The target was the bacterial antitoxin PezA.

Target sequence: MNERLKQLRKELNMKQGDFATALSISQGHLSDIENNRKEVSDRVISICSLKFNVNEEWLRTGNGEMFNPMSEDEELDLYVGRISGGADEFKKNLIKTLCKLSEDEWDVLKKIISEMK

Starting nanobody sequence, numbered sequentially along the chain rather than by an antibody scheme: QVQLQESGGGLVQAGDSLRLSCAASGRTFGIGAMGWFRQAPGKEREFVAGISLFLGTTHYADFVKGRFTISRDNVKNTVYLQMNSLKPEDTAVYYCAAAYFSPGLRREEAIAYWGQGTQVTVSS

Predicted starting complex, target first:
Amino acid sequence: MNERLKQLRKELNMKQGDFATALSISQGHLSDIENNRKEVSDRVISICSLKFNVNEEWLRTGNGEMFNPMSEDEELDLYVGRISGGADEFKKNLIKTLCKLSEDEWDVLKKIISEMK
Amino acid sequence: QVQLQESGGGLVQAGDSLRLSCAASGRTFGIGAMGWFRQAPGKEREFVAGISLFLGTTHYADFVKGRFTISRDNVKNTVYLQMNSLKPEDTAVYYCAAAYFSPGLRREEAIAYWGQGTQVTVSS
């Protein structure tokens, strides 16, 4: 379980401090968990499920997928959120640029992409 | 981290309109949705409206019944709640909220960041 919690943090591309804040624990407490000095509480597991859509069965046992099933729209919103909050300036700038395109610019882009078959 | 600042609350008469604003600043890592909760005196805080930050998909509590409209300005990182046909039962502190996962916005326990709240008072 502890190793899977660390794996989750890395998948979310979060630093220990930011992840600890999201779990409502101290960074020292999260460090102790990641170094197998403290157990993952049921409260922490519940917060992971509620705030990040984590599959509790996967977190507890490793069975199944890391995240619960979600719609395409929900997945898109989650992915964009991860990019906009992450450290990758290229990805952030790309998403920001795409969000600012006019409808005419979108139409040009759609045509270009459709011709790349 | 993320700071949420509400504005636009106040005292109004039944039937009036108000527009609430919430500006997000700081590191918005992983935020997928923003929206509004409210808490009336002696009641639990309840979901009012939410909007996803990429697709702009909106969700409303049943008690809204088309009277409120949530919108966003992606350039200003601001969401708005237009409240029309206000009733005395709409009197509450209105809180801006942000969530990592859009469906989580509907549940208080899943909220990542809260504003300090703005009072809306509707007199009869």
């Amino acid at each position: 379980m502890n190793e899977r919690l660390k794996q989750l943090r890395k998948e979310l591309n979060m630093k220990q401090g930011d992840f600890a804040t999201a779990l409502s624990i101290s960074q020292g407490h999260l460090s102790d968990i990641e170094n197998n000095r403290k157990e993952v509480s049921d409260r922490v597991i519940s917060i992971c499920s509620l705030k990040f859509n984590v599959n509790e069965e996967w977190l507890r046992t490793g069975n199944g997928e890391m995240f619960n099933p979600m719609s395409e729209d929900e997945e898109l919103d989650l992915y964009v959120g991860r990019i906009s909050g992450g450290a990758d300036e290229f990805k952030k700038n790309l998403i920001k640029t795409l969000c600012k395109l006019s409808e005419d610019e979108w139409d040009v882009l759609k045509k270009i992409i459709s011709e790349m078959k | 981290q993320v700071q949420l600042q509400e504005s636009g609350g106040g005292l109004v008469q039944a039937g009036d309109s108000l527009r609430l604003s919430c500006a997000a600043s700081g590191r918005t890592f992983g935020i997928g949705a923003m929206g509004w909760f409210r808490q009336a005196p002696g009641k639990e805080r309840e979901f009012v409206a939410g909007i996803s930050l990429f697709l702009g998909t909106t969700h409303y509590a049943d008690f809204v019944k088309g009277r409120f409209t949530i919108s966003r300005d992606n350039v200003k990182n601001t969401v708005y709640l237009q409240m029309n046909s206000l009733k005395p039962e709409d009197t509450a502190v209105y809180y801006c909220a942000a969530a990592y996962f859009s469906p989580g916005l509907r549940r208080e326990e899943a909220i990542a960041y809260w504003g300090q709240g703005t009072q809306v008072t509707v007199s009869s």

All structures and effects on binding described here were computed predictions, not measurements.

The first design changed Tyr100 to His in the nanobody's CDR3 and came out behind the starting sequence in the prediction. Histidine offered a smaller, more polar ring, but neither version could be placed reliably on PezA, so no contact explained the difference.

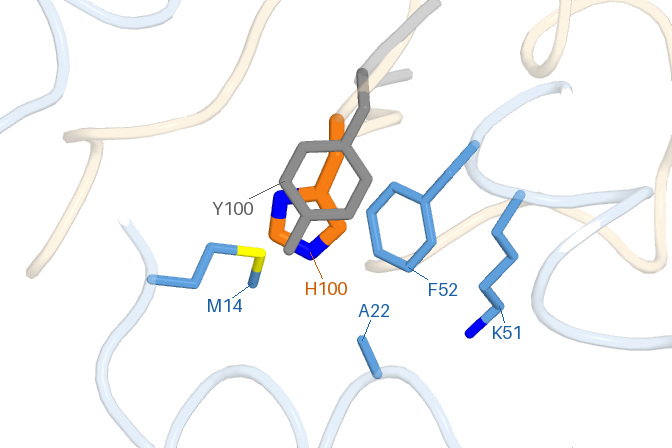
Tyr100 to His near PezA Met14, Ala22, Lys51 and Phe52, with the old side chain gray, the new one orange and target residues blue. Each close-up shows one of several predicted models, with close polar atoms joined by dashes; a bond that most other predictions lack is treated as absent in the text.

Substituting Phe101 to Ser and Ile111 to Met, both in CDR3, was predicted to weaken binding. The pair removed an aromatic ring and exchanged a branched side chain for a flexible one. The binding position remained uncertain, and the cost could not be assigned to either.

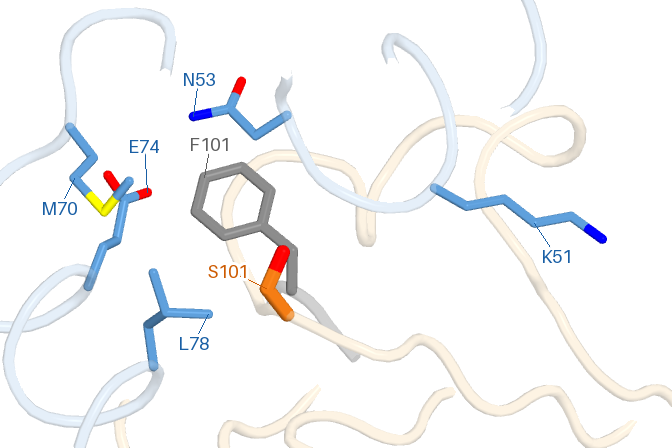
Phe101 to Ser near PezA Lys51, Asn53, Met70, Glu74 and Leu78.

With Phe54 to Asn in CDR2 and Tyr100 to Ala in CDR3, the modelled interaction was weaker than at the start. Losing two aromatic rings may have left less surface to bury, although there was still no dependable pose in which to check this.

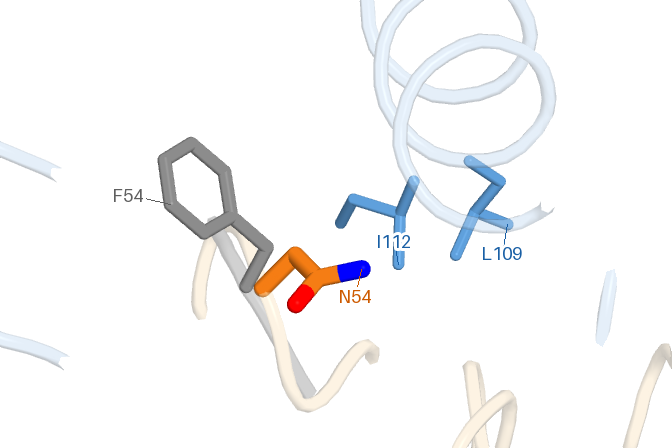
Phe54 to Asn with PezA Leu109 and Ile112, the old binder laid onto the new pose.

A design combining Phe101 to Ile and Ala110 to Gly in CDR3 came out ahead in the prediction and became the current lead. The nanobody now took up a defined position, with Ile101 against the target's Phe52 and Asn53, and Gly110 grazing its Leu50 and Lys51. A compact hydrophobic side chain may have fitted beside the target's ring more easily, or glycine may have let the loop adjust.

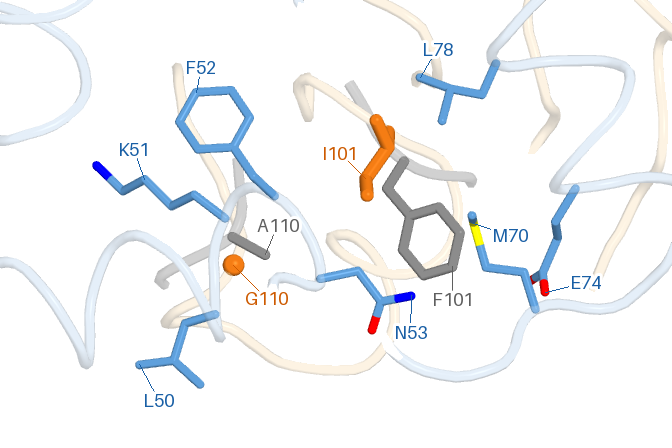
Phe101 to Ile and Ala110 to Gly near PezA Leu50, Lys51, Phe52 and Asn53.

Adding Gly32 to Ser in CDR1 and Leu55 to Lys in CDR2 was predicted to destabilize the complex severely. In the current lead, Gly32 had only brushed the target's Asp77, while Leu55 lay against Leu76 and Asp77 and hydrogen-bonded to the latter through its backbone. The variant had no reliable pose. Despite the nearby acid, lysine may have been a poor replacement for nonpolar contact, though Ser32 could also have contributed.

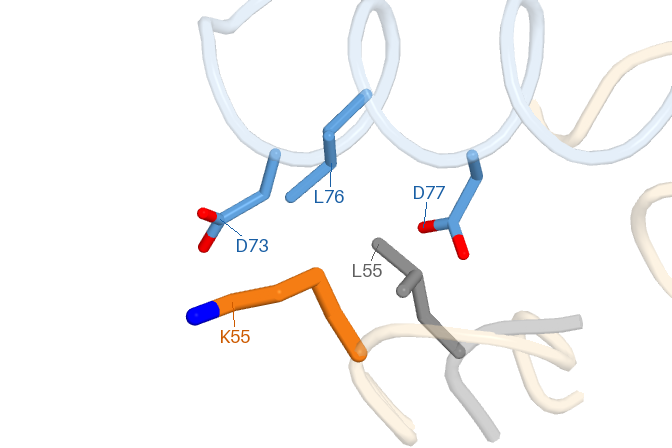
Leu55 to Lys near PezA Asp73, Leu76 and Asp77.

The design carrying Gly32 to Asn and Phe54 to Leu was predicted to bind worse than the current lead. Phe54 had covered the target's Asp77 and Gly81 and made another backbone hydrogen bond to Asp77. The pose again became uncertain. Glycine leaves an open patch on a helix, which a flat ring may have covered better than leucine, but crowding at nanobody position 32 was also possible.

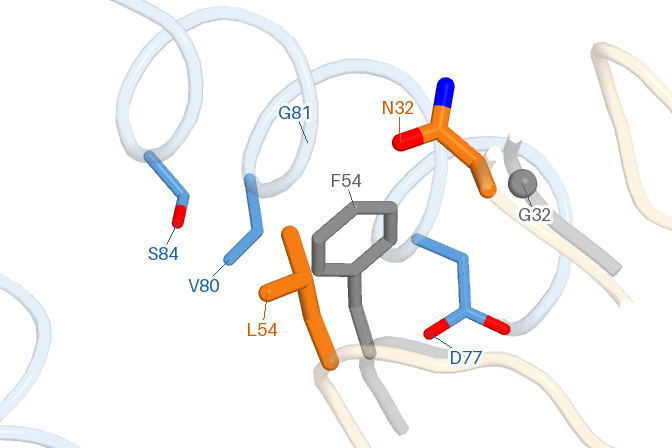
Phe54 to Leu and Gly32 to Asn near PezA Asp77, Val80, Gly81 and Ser84.

Gly30 to Asn in CDR1, together with Gly104 to Pro in CDR3, strengthened the modelled interaction, and both were carried forward. Position 30 had lacked any consistent partner, whereas Asn30 touched the target's Met14 and hydrogen-bonded to its Asp18. Gly104 had only skimmed the target's Leu50, but Pro104 rested against the stretch from Leu50 to Asn53. Both sites gained contacts, and proline probably also stiffened the loop.

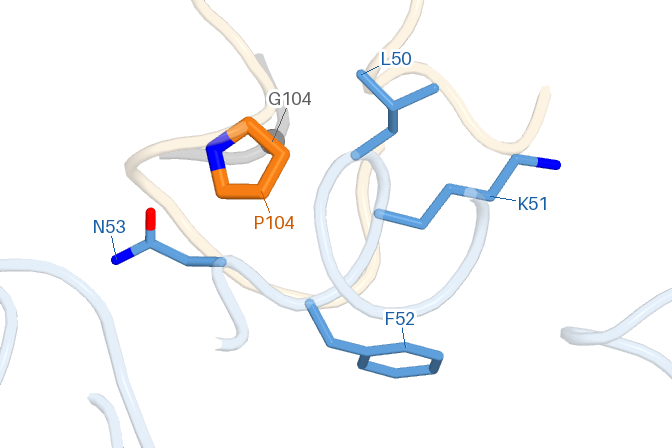
Gly104 to Pro beside PezA Leu50, Lys51, Phe52 and Asn53.

Changing Ser52 to Gly in CDR2 and Ile111 to Met left the design far behind the current lead in the prediction. The serine had sat against the target's Asp77 and hydrogen-bonded to it, while glycine scarcely reached it. Met111, like isoleucine, was only marginally in contact with the target's Lys51. Leu55 gained the target's Asp73, but Asn30 lost its bond to Asp18 and Pro104 its contact with Phe52, suggesting a disturbance across the interface.

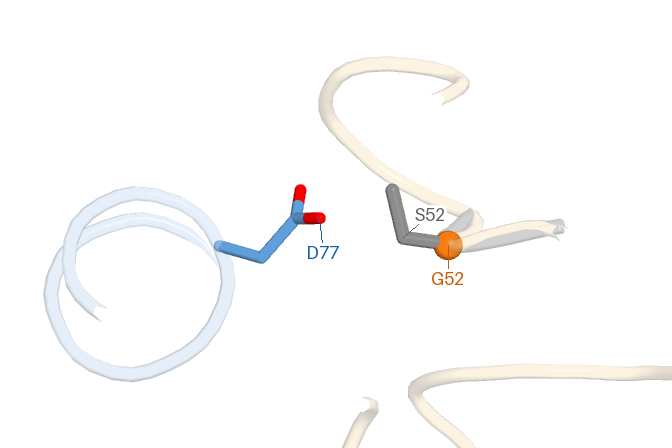
Ser52 to Gly near PezA Asp77, the old binder laid onto the new pose.

The pairing of Phe54 to Leu with Pro104 to Gly was predicted to bind much more weakly. Leu54 met only the target's Val80, giving up the contacts with Asp77 and Gly81 and the backbone hydrogen bond. Gly104 kept just a faint touch on the target's Leu50. Since both loops lost contacts, either substitution could have accounted for much of the decline.

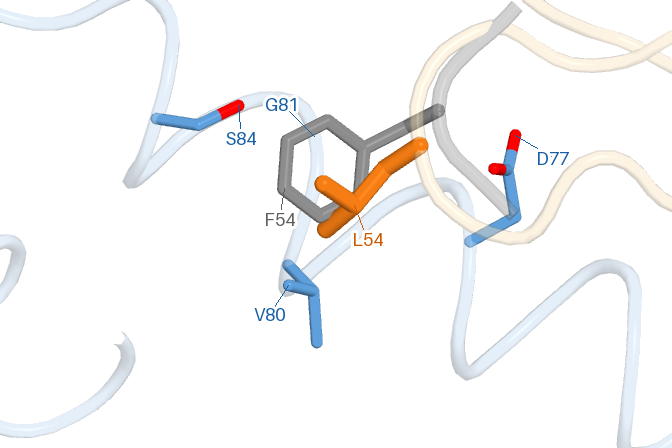
Phe54 to Leu near PezA Asp77, Val80, Gly81 and Ser84.

On its own, Ser52 to Arg was predicted to destabilize the complex greatly. Arginine might have been expected to pair with the target's Asp77, which serine had contacted, but the nanobody could no longer be placed with confidence. The site probably had too little room for so long a side chain, whatever its charge.

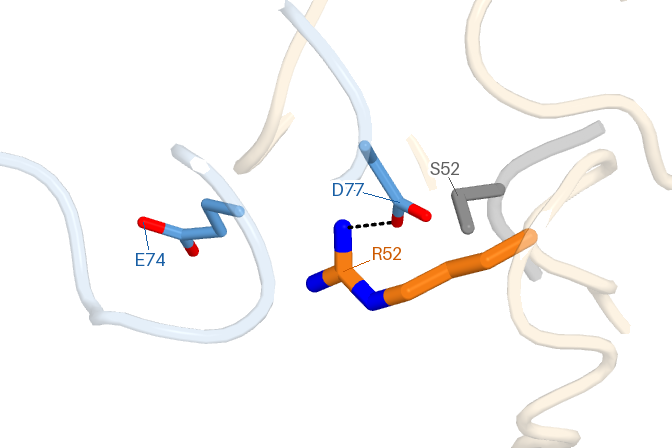
Ser52 to Arg near PezA Glu74 and Asp77.

Two neighbouring CDR2 substitutions, Leu53 to Arg and Phe54 to Tyr, were predicted to give tighter binding and entered the current lead. Arg53, like the leucine before it, hardly engaged the target's Asp77. Tyr54 preserved the backbone bond and the contacts with Asp77 and Gly81, and also reached Val80. Elsewhere, Ser102 gained the target's Glu74 and Ile101 lost its Leu78. Broader ring contact or a positive charge near an acidic helix could each have helped.

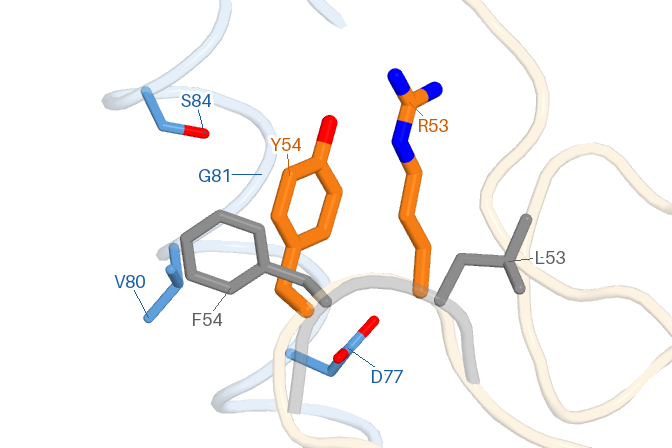
Phe54 to Tyr and Leu53 to Arg near PezA Asp77, Val80, Gly81 and Ser84.

Restoring two starting residues, through Pro104 to Gly and Gly110 to Ala, made the modelled interaction far weaker. Pro104 had covered the target's Leu50 to Asn53, with Gly110 at the fringe of that patch, and the variant had no settled pose. This was consistent with a need for proline's ring, although the alanine's share was unknown.

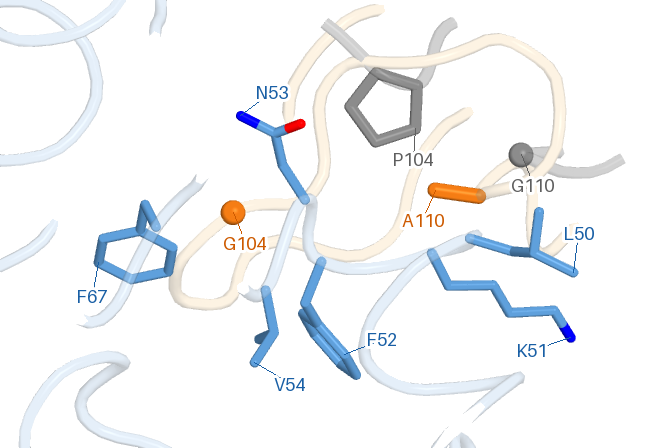
Pro104 to Gly and Gly110 to Ala near PezA Leu50 to Val54 and Phe67, the variant laid onto the earlier design's pose.

The single substitution Ile111 to Val was predicted to bind much worse. Isoleucine had made only a glancing contact with the target's Lys51, yet removing one carbon left the pose uncertain. The contacts did not explain this; Ile111 may have supported the shape of CDR3 from within the nanobody.

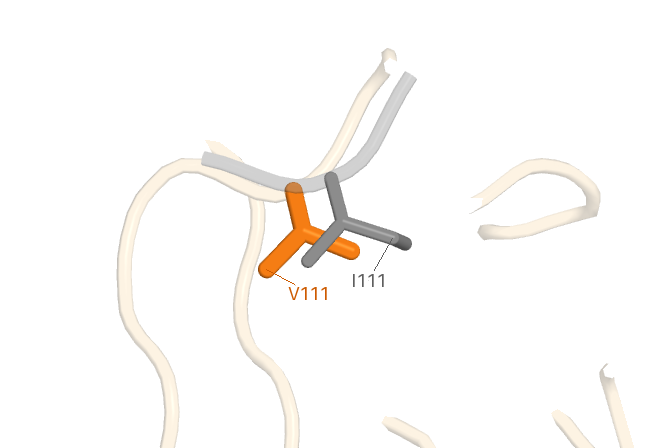
Ile111 to Val, with no target residue close enough to be drawn.

A design with Leu55 to Phe and Ile101 to Thr came out behind in the prediction. Phe55 kept the backbone bond and the target's Leu76 and Asp77, exchanging Asp73 for Val80. Thr101 only brushed its surroundings, including the target's Phe52, against which isoleucine had rested. Tyr54 gained a hydrogen bond to the target's Ser84, but Pro103 lost Met70 and Pro104 lost Leu50. Looser CDR3 packing was a plausible cause, though the larger residue at 55 may have played a part.

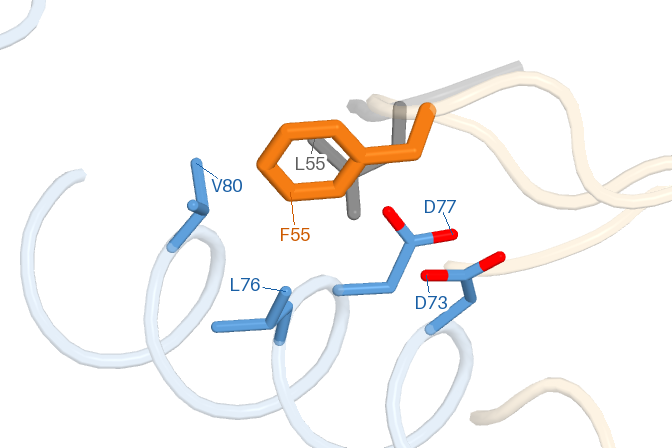
Leu55 to Phe beside PezA Asp73, Leu76, Asp77 and Val80.

Thr57 to Pro in CDR2 was predicted to stabilize the complex, and this design became the current lead. Threonine had contacted the target's Asp73, and proline reached Asp77 as well. Leu55 gained the target's Val80, and Ile101 its Phe67 and Leu78, while Tyr54 lost Val80 and Pro103 lost Met70. Ser52 also gave up its hydrogen bond to Asp77, so that bond appeared dispensable. Proline may have held CDR2 in a shape suited to the helix.

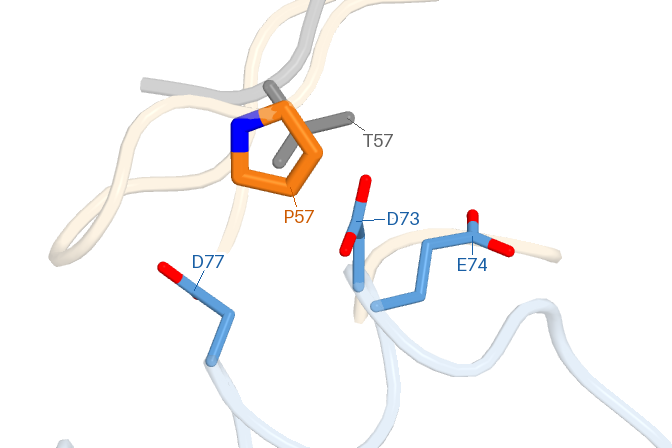
Thr57 to Pro beside PezA Asp73, Glu74 and Asp77.

After Pro103 to Ser in CDR3, the modelled interaction became much weaker. Proline had lain against the target's Asn53 and Glu74, whereas serine met Phe52 instead. Arg53 gained a backbone hydrogen bond to the target's Asp77, and Ser102 bonded to the backbone of Phe52 and touched Phe67. However, Ile101 lost both those aromatic partners and Asn30 lost its bond to Asp18. A more flexible loop had apparently rearranged, and the new polar contacts did not compensate.

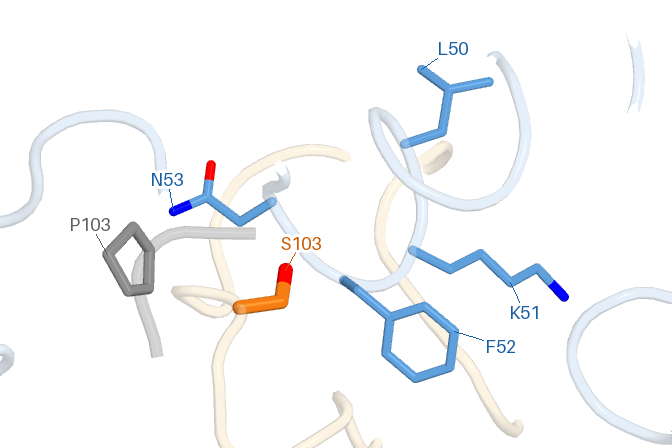
Pro103 to Ser near PezA Leu50 to Asn53, the old binder laid onto the new pose.

Combining Gly32 to Lys with Pro104 to Tyr put the design far behind in the prediction. Lys32 remained as peripheral to the target's Asp77 as glycine had been. Tyr104 hydrogen-bonded to the target's Asn53 and the backbone of Ser49, and lay against both and Leu50, but lacked proline's contacts with Lys51 and Phe52. Gln1 gained the target's Thr21 and Pro103 its Met70, while Glu109 lost Leu50. Tyrosine may have sacrificed proline's close fit, although the lysine's effect was not separated.

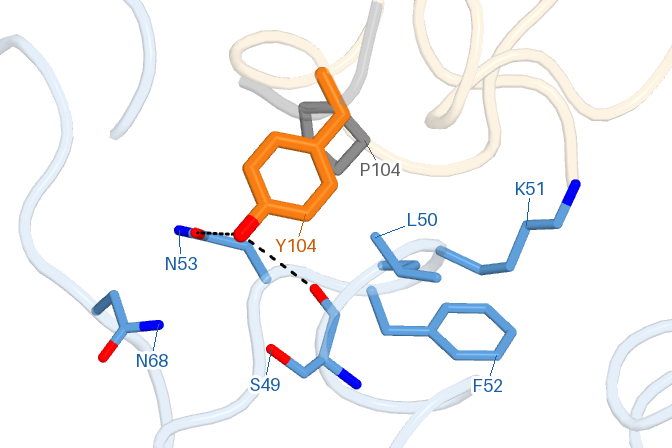
Pro104 to Tyr near PezA Ser49 to Asn53 and Asn68.

The best design overall carried Gly30 to Asn, Leu53 to Arg, Phe54 to Tyr, Thr57 to Pro, Phe101 to Ile, Gly104 to Pro and Ala110 to Gly. It was predicted to bind far better than the start, with a moderately confident interface.

Its sequence was: QVQLQESGGGLVQAGDSLRLSCAASGRTFNIGAMGWFRQAPGKEREFVAGISRYLGPTHYADFVKGRFTISRDNVKNTVYLQMNSLKPEDTAVYYCAAAYISPPLRREEGIAYWGQGTQVTVSS

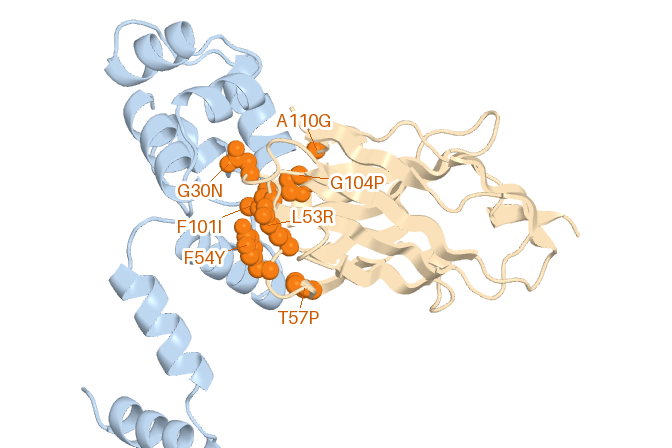
The final complex, with PezA pale blue, the nanobody pale orange and side chains differing from the start as orange spheres.

Taken together, the predictions favored a CDR2 fitted closely to the PezA helix around Asp77: a small serine at 52, an aromatic ring at 54 over the target's Gly81, leucine at 55 against its Leu76 and Val80, and proline at 57. The backbones of Tyr54 and Leu55 supplied hydrogen bonds to Asp77. In CDR3, they favored nonpolar cover for the region around PezA Phe52, from Tyr100, Ile101 and the prolines at 103 and 104, with isoleucine retained at 111. Polar partners met the target's other acids, Arg27 and Asn30 at Asp18, and His59, Ser102 and Arg106 at Glu74, although none of these was tested alone.

The predictions most clearly disfavored arginine at nanobody position 52, serine at 103 and valine at 111. Designs that gave position 32 a side chain, removed the ring at 54, replaced Pro104, or made 55 or 101 polar also fell behind, always alongside a second substitution. Close packing and well-held loops appeared to suit this target better than added charges or hydrogen bonds gained at the expense of fit.